# Substitutions in a minibinder against gamma-D-glutamyl-L-diamino acid endopeptidase 1

The starting design was a 65-residue, two-helix minibinder against gamma-D-glutamyl-L-diamino acid endopeptidase 1 from Bacillaceae. Every structure and binding outcome below came from a predictive model, not an experiment.

Target, possibly a single domain: MKIYARTGDSLWYYSQIFSLPLQLVFDANNSVTPTKLQTGMIVEIPCYKLDHYQLKEGDTLWGISRSFQMPLDRLILVNQSVNPIKLSVGDCILIPTRLSELHSSNNPITK

Starting binder: SEAIKEFVDDFVEEQVEIVRQRKEELKKLIEEGGDMSAKDADEFYAEIETMRRSNKGELVDFLAQ

Predicted structure:
């Protein structure tokens, strides 16, 4: 799964926000240091898939993040093309799901 | 080593400053009719700060290898 680096973010922060070992995130992005990213660069986040979710009346990104039990900033990072103050009922957003939660197979999550 | 631990401590404090900037942006969104209560904004700020401060030992160990 790919995201765009925001000013001031790091691979270390993304490892925390996506609940992944830092080594796993670093191995997916081995051309960068874990403490510095260039703004706008593509960052690979391993072991995630994206599902579609259609907005309903009364939905907010905050409420959705609580409903899916994830940090809000994880939801924001996968929806960077979306303006959160201009969301409408019927619009689609992306929901990140960790593959290890859905599969017990050879997905590369280590404990 | 103590040098790596000091670097990580400094880095984490820089990350916390980034969180403060985002809190001010969020406060703006709330004032412009955002869907987030002041309590929800405080929870979001605490969540981000926790994520930036947590597991510092993992970062220390990674940099030491």
């Amino acid at each position: 799964m790919k995201i765009y680096a925001r000013t001031g973010d790091s691979l270390w922060y993304y490892s925390q926000i996506f609940s992944l070992p830092l080594q796993l995130v670093f191995d997916a992005n081995n051309s960068v240091t874990p403490t510095k990213l260039q703004t706008g660069m593509i960052v690979e986040i391993p072991c995630y898939k994206l599902d579609h979710y259609q907005l309903k009346e009364g939905d907010t990104l905050w409420g959705i993040s609580r409903s899916f039990q994830m940090p809000l900033d994880r939801l924001i990072l996968v929806n960077q093309s979306v303006n959160p103050i201009k969301l409408s009922v019927g619009d689609c957003i992306l929901i990140p799901t960790r593959l290890s939660e859905l599969h017990s197979s050879n997905n590369p999550i280590t404990k | 080593s103590e040098a790596i631990k000091e670097f990580v401590d400094d880095f984490v404090e820089e990350q916390v400053e980034i969180v403060r900037q985002r809190k001010e942006e969020l406060k703006k969104l709330i004032e412009e009719g955002g869907d987030m209560s002041a309590k929800d904004a405080d929870e979001f700020y605490a969540e981000i700060e926790t994520m930036r401060r947590s597991n510092k030992g993992e970062l220390v160990d990674f940099l030491a290898q």

Helix 1 lay along target G8, D9 and W12. Helix 2 ran from target W62 and R66, past Q16, to a largely nonpolar patch around L22, F26 and P34. Each mutant was made from, and compared with, the best design so far, called the parent.

Mutant 1. E47K reversed the charge of a helix 2 glutamate that paired with target R66, lay against P71 and hydrogen-bonded to the L72 backbone. Predicted affinity was lower. No reliable pose emerged, perhaps because the lysine and target R66 repelled each other.

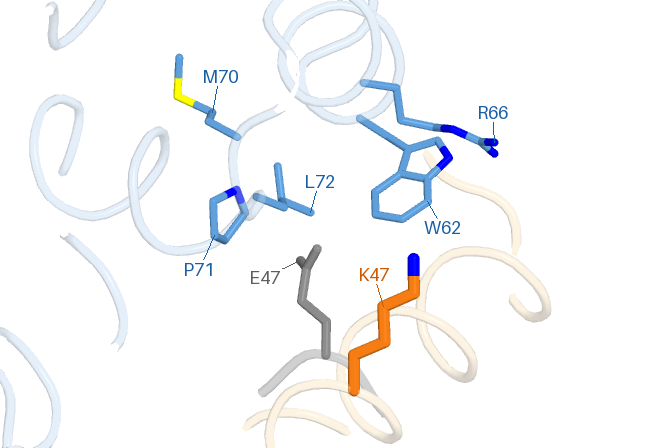
E47K beside target W62, R66, P71 and L72, with the old side chain gray, the new one orange and target residues blue. Each close-up shows one of several predicted models, with close polar atoms joined by dashes; only those that persist from model to model count as bonds in the text.

Mutant 2. L59A shortened a helix 2 leucine that rested on target W12 and T35. The mutant was predicted to bind much more weakly, and its placement was uncertain. Alanine was probably too small to cover the tryptophan.

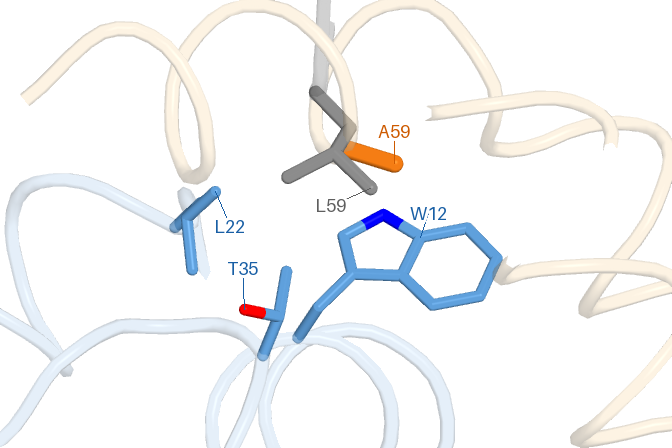
L59A, overlaid on the parent's pose, with target W12, L22 and T35.

Mutant 3. V12N and R22K both altered helix 1, where V12 had no lasting target contact and R22 formed a salt bridge with target D9, close to R6. The predicted effect was strongly negative, with no dependable pose. Asparagine suits helices poorly and lysine offers fewer hydrogen bonds than arginine, so either could have been responsible.

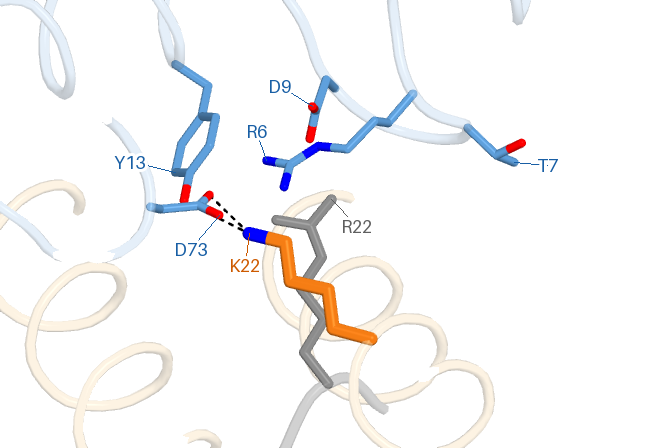
R22K near target R6, T7 and D9.

Mutant 4. F7L replaced a helix 1 ring that only grazed target T35. Predicted affinity was essentially unchanged. The leucine made no persistent contact, suggesting that the ring had contributed little.

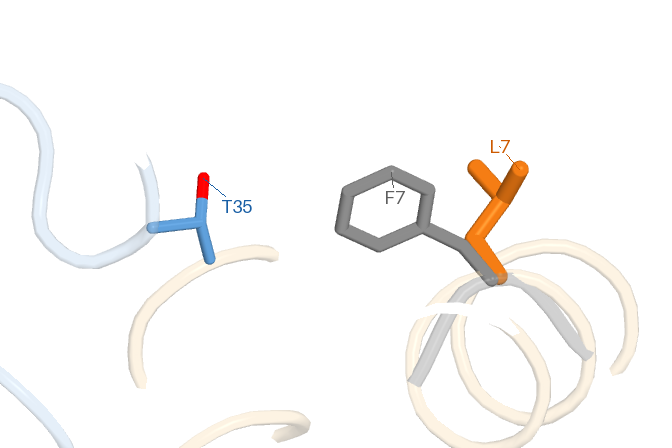
F7L beside target T35.

Mutant 5. F44S put a small polar residue in helix 2, where phenylalanine had leaned on target L72 and D73. By the model, binding was about as likely as before. The serine touched target W62, and binder Q15 gained a hydrogen bond to target S10, while binder E47 lost its contacts with target P71 and L72. Gains and losses may have cancelled.

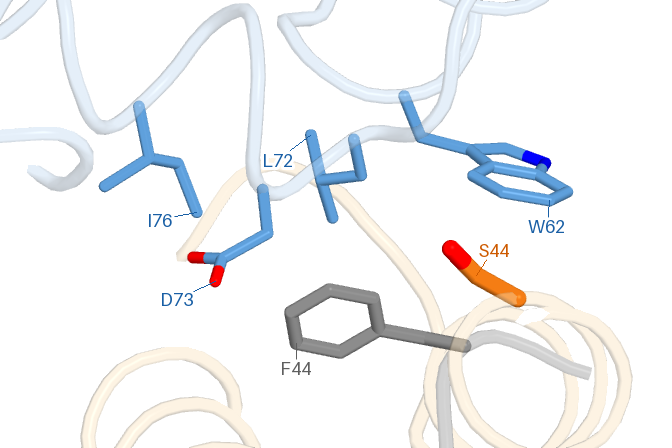
F44S among target W62, L72, D73 and I76.

Mutant 6. E47W placed a large aromatic at the position that paired with target R66. The predicted effect was neutral. The tryptophan lay against target Y13, and helix 1 gained contacts with target S10, W12 and Y13. The salt bridge therefore seemed replaceable, and the trouble with E47K was more likely the added positive charge.

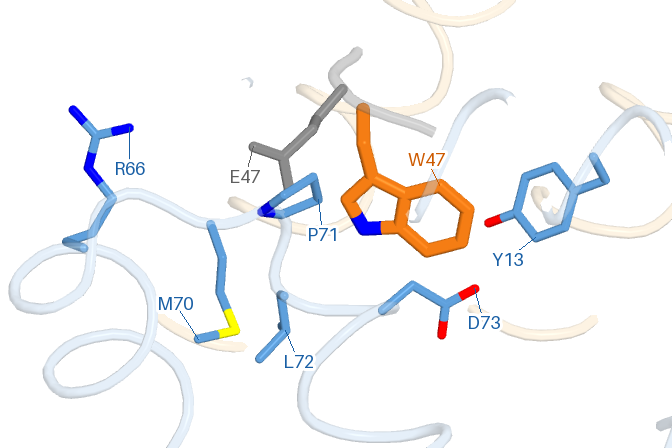
W47 and the original E47, with target Y13, R66, P71 and L72.

Mutant 7. L59I and F62W changed neighboring helix 2 residues: L59 sat on target W12 and T35, and F62 on target L22, Q23, F26 and P34. Predicted affinity was far lower, and the model could not settle on a pose. This patch may be sensitive to shape, although the branching of isoleucine and the bulk of tryptophan were not tested separately.

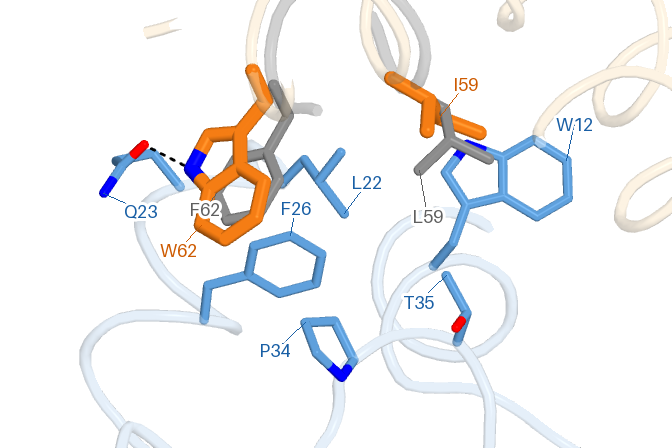
L59I and F62W with target W12, L22, F26, P34 and T35.

Mutant 8. L59Q put an amide in place of the leucine on target W12 and T35. By the model, this mutant was much less likely to bind. It had no trustworthy pose. Together with L59A, this suggested that the site needed both bulk and nonpolar character.

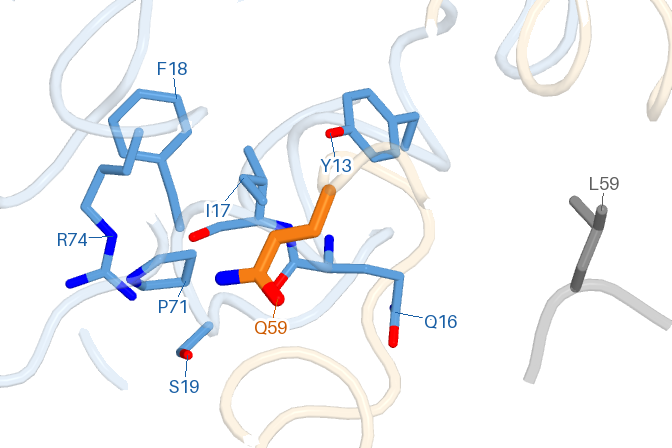
L59Q, overlaid on the parent's pose, with target Y13, Q16, I17 and P71.

Mutant 9. N55Y and E58L replaced helix 2 residues that both hydrogen-bonded to target Q16; E58 also bonded to the target L22 backbone. The mutant was predicted to bind more weakly. Its pose was unresolved, and loss of this polar network was a plausible cause, though the blame could not be divided.

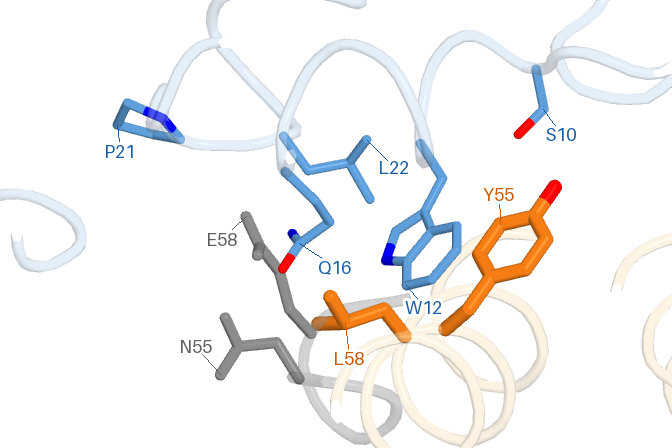
N55Y and E58L around target W12, Q16 and L22.

Mutant 10. K56R exchanged basic residues at a helix 2 position that brushed target W12. Predicted affinity stayed about level. The arginine made equally slight contact, as expected of a peripheral site.

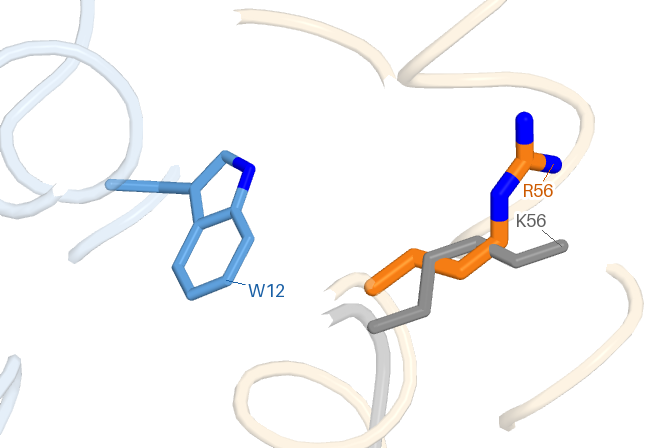
K56R next to target W12.

Mutant 11. F44M put a flexible nonpolar chain in place of the ring on target L72 and D73. Predicted affinity was higher, and this mutant became the parent. The pose shifted: M44 met target W62, binder Q15 reached target S10 and W12, and binder V19 reached target Y13, while the salt bridge from binder E47 to target R66 was lost. Closer seating of helix 1 may have helped, but similar contacts had appeared with E47W without a net gain.

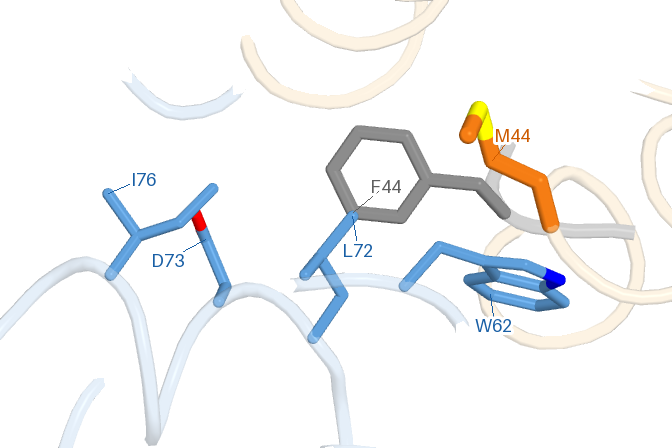
F44M among target W62, L72, D73 and I76.

Mutant 12. F11R and E58R introduced arginine into each helix. F11 had covered target S10, W12 and T35, and E58 had bonded to the target L22 backbone. The predicted effect was severely negative, with no credible pose. Charge against the tryptophan, loss of a hydrogen-bond acceptor, or both could explain it.

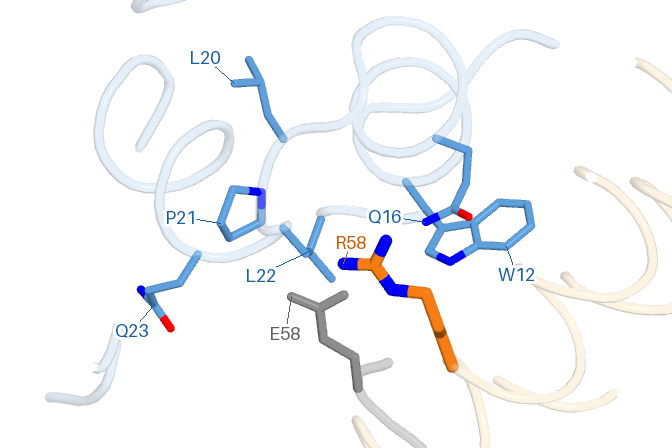
E58R, overlaid on the parent's pose, with target Q16, P21, L22 and Q23.

Mutant 13. F11Y added a hydroxyl to the ring on target S10, W12 and T35, and L63I altered a helix 2 residue that skimmed target P34. The pair was predicted to bind far more weakly. No pose was well supported. The hydroxyl may have lacked room or a partner, but L63I could not be excluded.

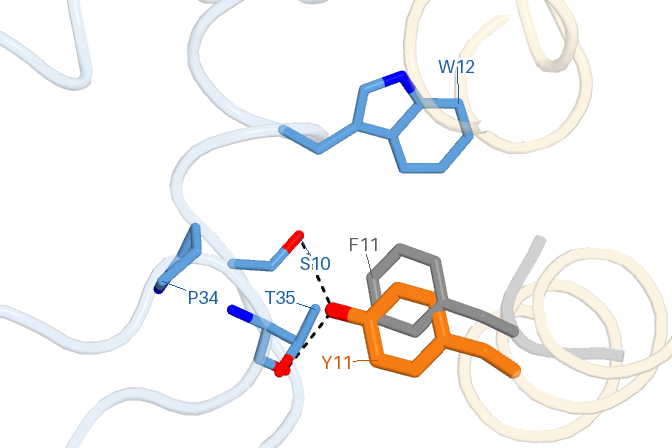
F11Y with target S10, W12, P34 and T35.

Mutant 14. E58K reversed the charge of the glutamate that lay on target L22 and bonded to its backbone. Predicted affinity was lower. The lysine held no regular contact, and the pose shifted, costing binder Q15 and V19 their contacts with target S10, W12 and Y13. The backbone probably needed an acceptor, which lysine, arginine and leucine side chains all lack.

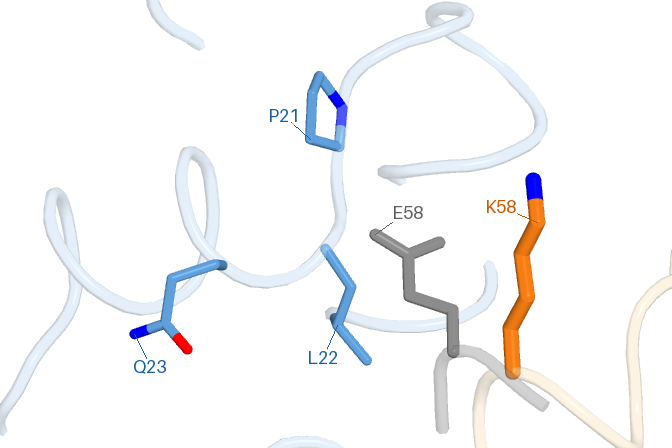
E58K beside target P21, L22 and Q23.

Mutant 15. R22H replaced an arginine that now paired with target D9 and D73, and S54M enlarged a helix 2 residue that only fringed target W12 and Q16. By the model, the mutant was less likely to bind. The histidine lost contact with the target, while the methionine remained marginal. The missing salt bridges were the likelier cause, though this was not isolated.

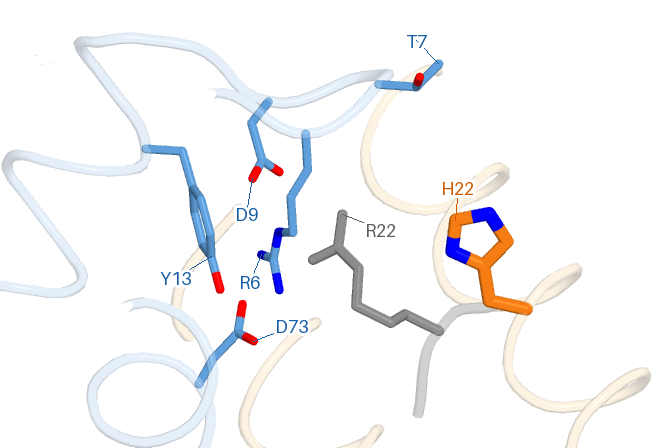
R22H near target R6, D9 and D73.

Mutant 16. V19I added a carbon to the helix 1 residue on target Y13. The predicted effect was negative. The isoleucine still touched that tyrosine, and binder R22 and L59 even gained contacts, so the contacts did not explain the result.

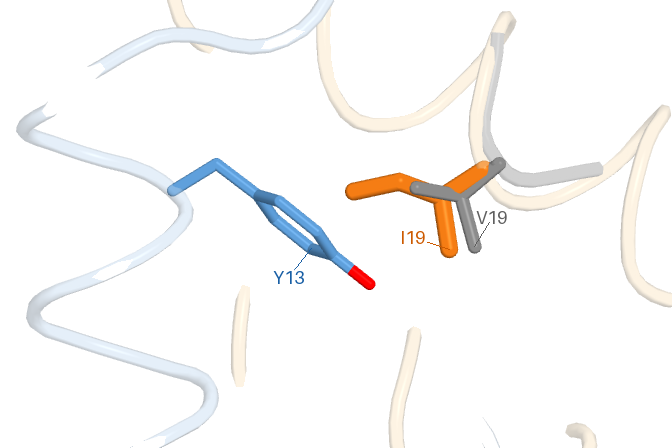
V19I against target Y13.

Mutant 17. R52L replaced a helix 2 arginine that had paired with target D9 at the start but had no stable contact in the parent. The mutant was predicted to bind more tightly and became the parent. In a shifted pose, the leucine nestled against target W12, Y13 and Q16, and binder I48 reached target I17, although some contacts with target W62 were lost. Trading an unpaired charge for nonpolar packing on aromatic rings was the probable benefit.

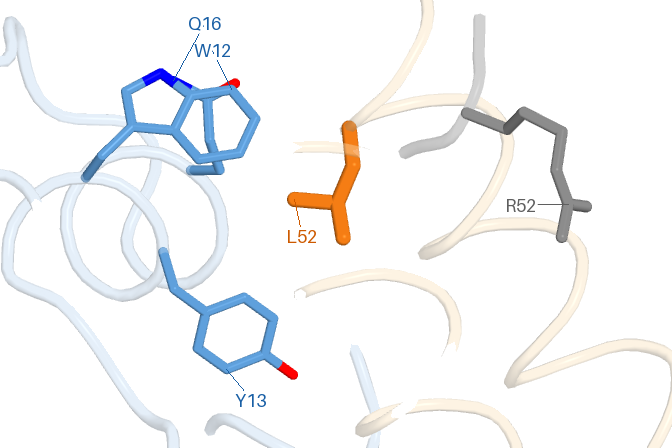
R52L with target W12, Y13 and Q16, the earlier binder overlaid on the mutant's pose.

Mutant 18. N55L put a nonpolar residue of similar size in place of the asparagine bonded to target Q16. Predicted affinity was much lower. The leucine still touched that glutamine but could not hydrogen-bond to it, and binder L52, E58 and L59 also lost contacts. The asparagine probably helped hold this stretch of helix in register.

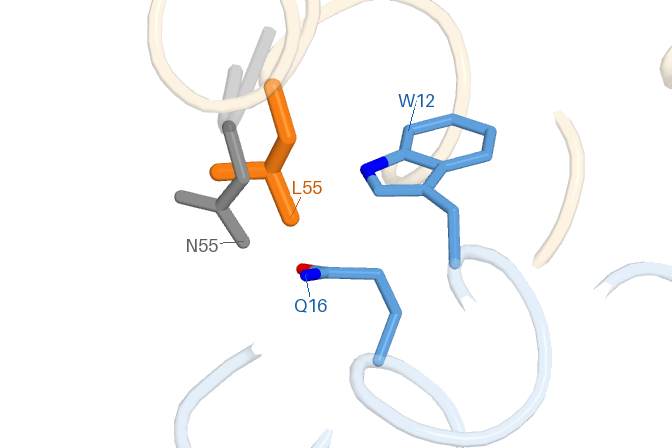
N55L beside target W12 and Q16.

Mutant 19. I30M changed a helix 1 residue with no consistent target contact, and M44D replaced the methionine now resting on target L72. The predicted effect was positive, and both were kept. M30 reached target P84, while D44 touched target W62, paired with R66 and hydrogen-bonded to the L72 backbone. An acid plausibly suited this basic site, but either substitution could have supplied the gain.

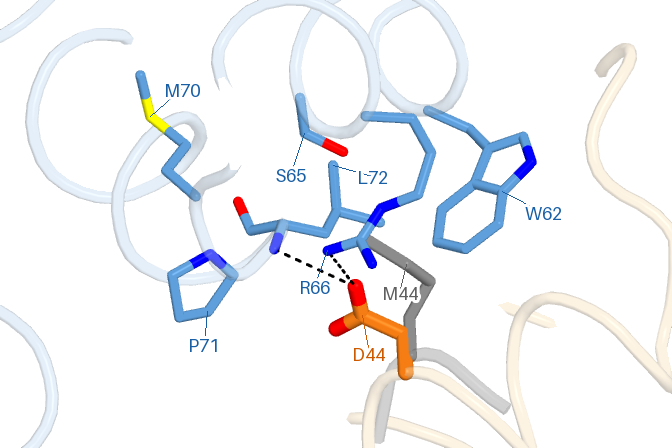
M44D among target W62, R66, P71 and L72.

Mutant 19 was the best design overall. It carried I30M, F44D (by way of methionine) and R52L, had a confidently modelled interface, and was predicted to bind far more tightly than the starting design.

Final binder: SEAIKEFVDDFVEEQVEIVRQRKEELKKLMEEGGDMSAKDADEDYAEIETMLRSNKGELVDFLAQ

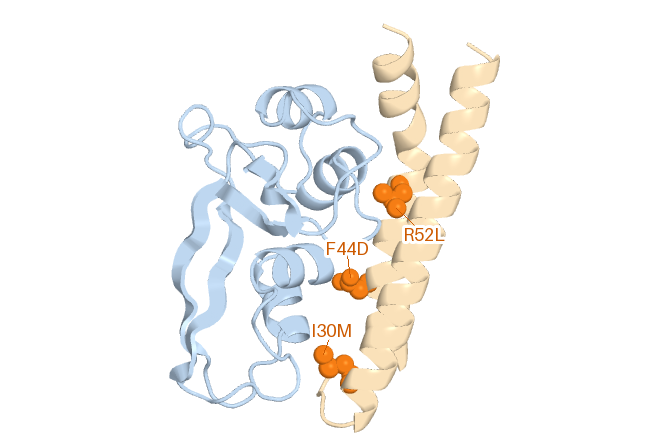
The final complex, with the target pale blue, the binder pale orange and side chains that differ from the start as orange spheres.

The predictions favored a nonpolar core around target W12 and Y13, with leucine at binder positions 52 and 59 and valine rather than isoleucine at 19. Binder F11 on target W12 and F62 on the L22/F26 patch also appeared worth keeping, though both were changed only in double mutants.

Beside this core, the model preferred specific polar partners: binder N55 for target Q16, E58 for the target L22 backbone and, less certainly, R22 for target D9. Near target R66, binder position 44 did not need a ring, and the best design paired aspartate there with E47 and M30. Binder positions 7 and 56 tolerated conservative changes. The predictions argued against lysine at 47 or 58, leucine at 55, and a small or polar residue at 59.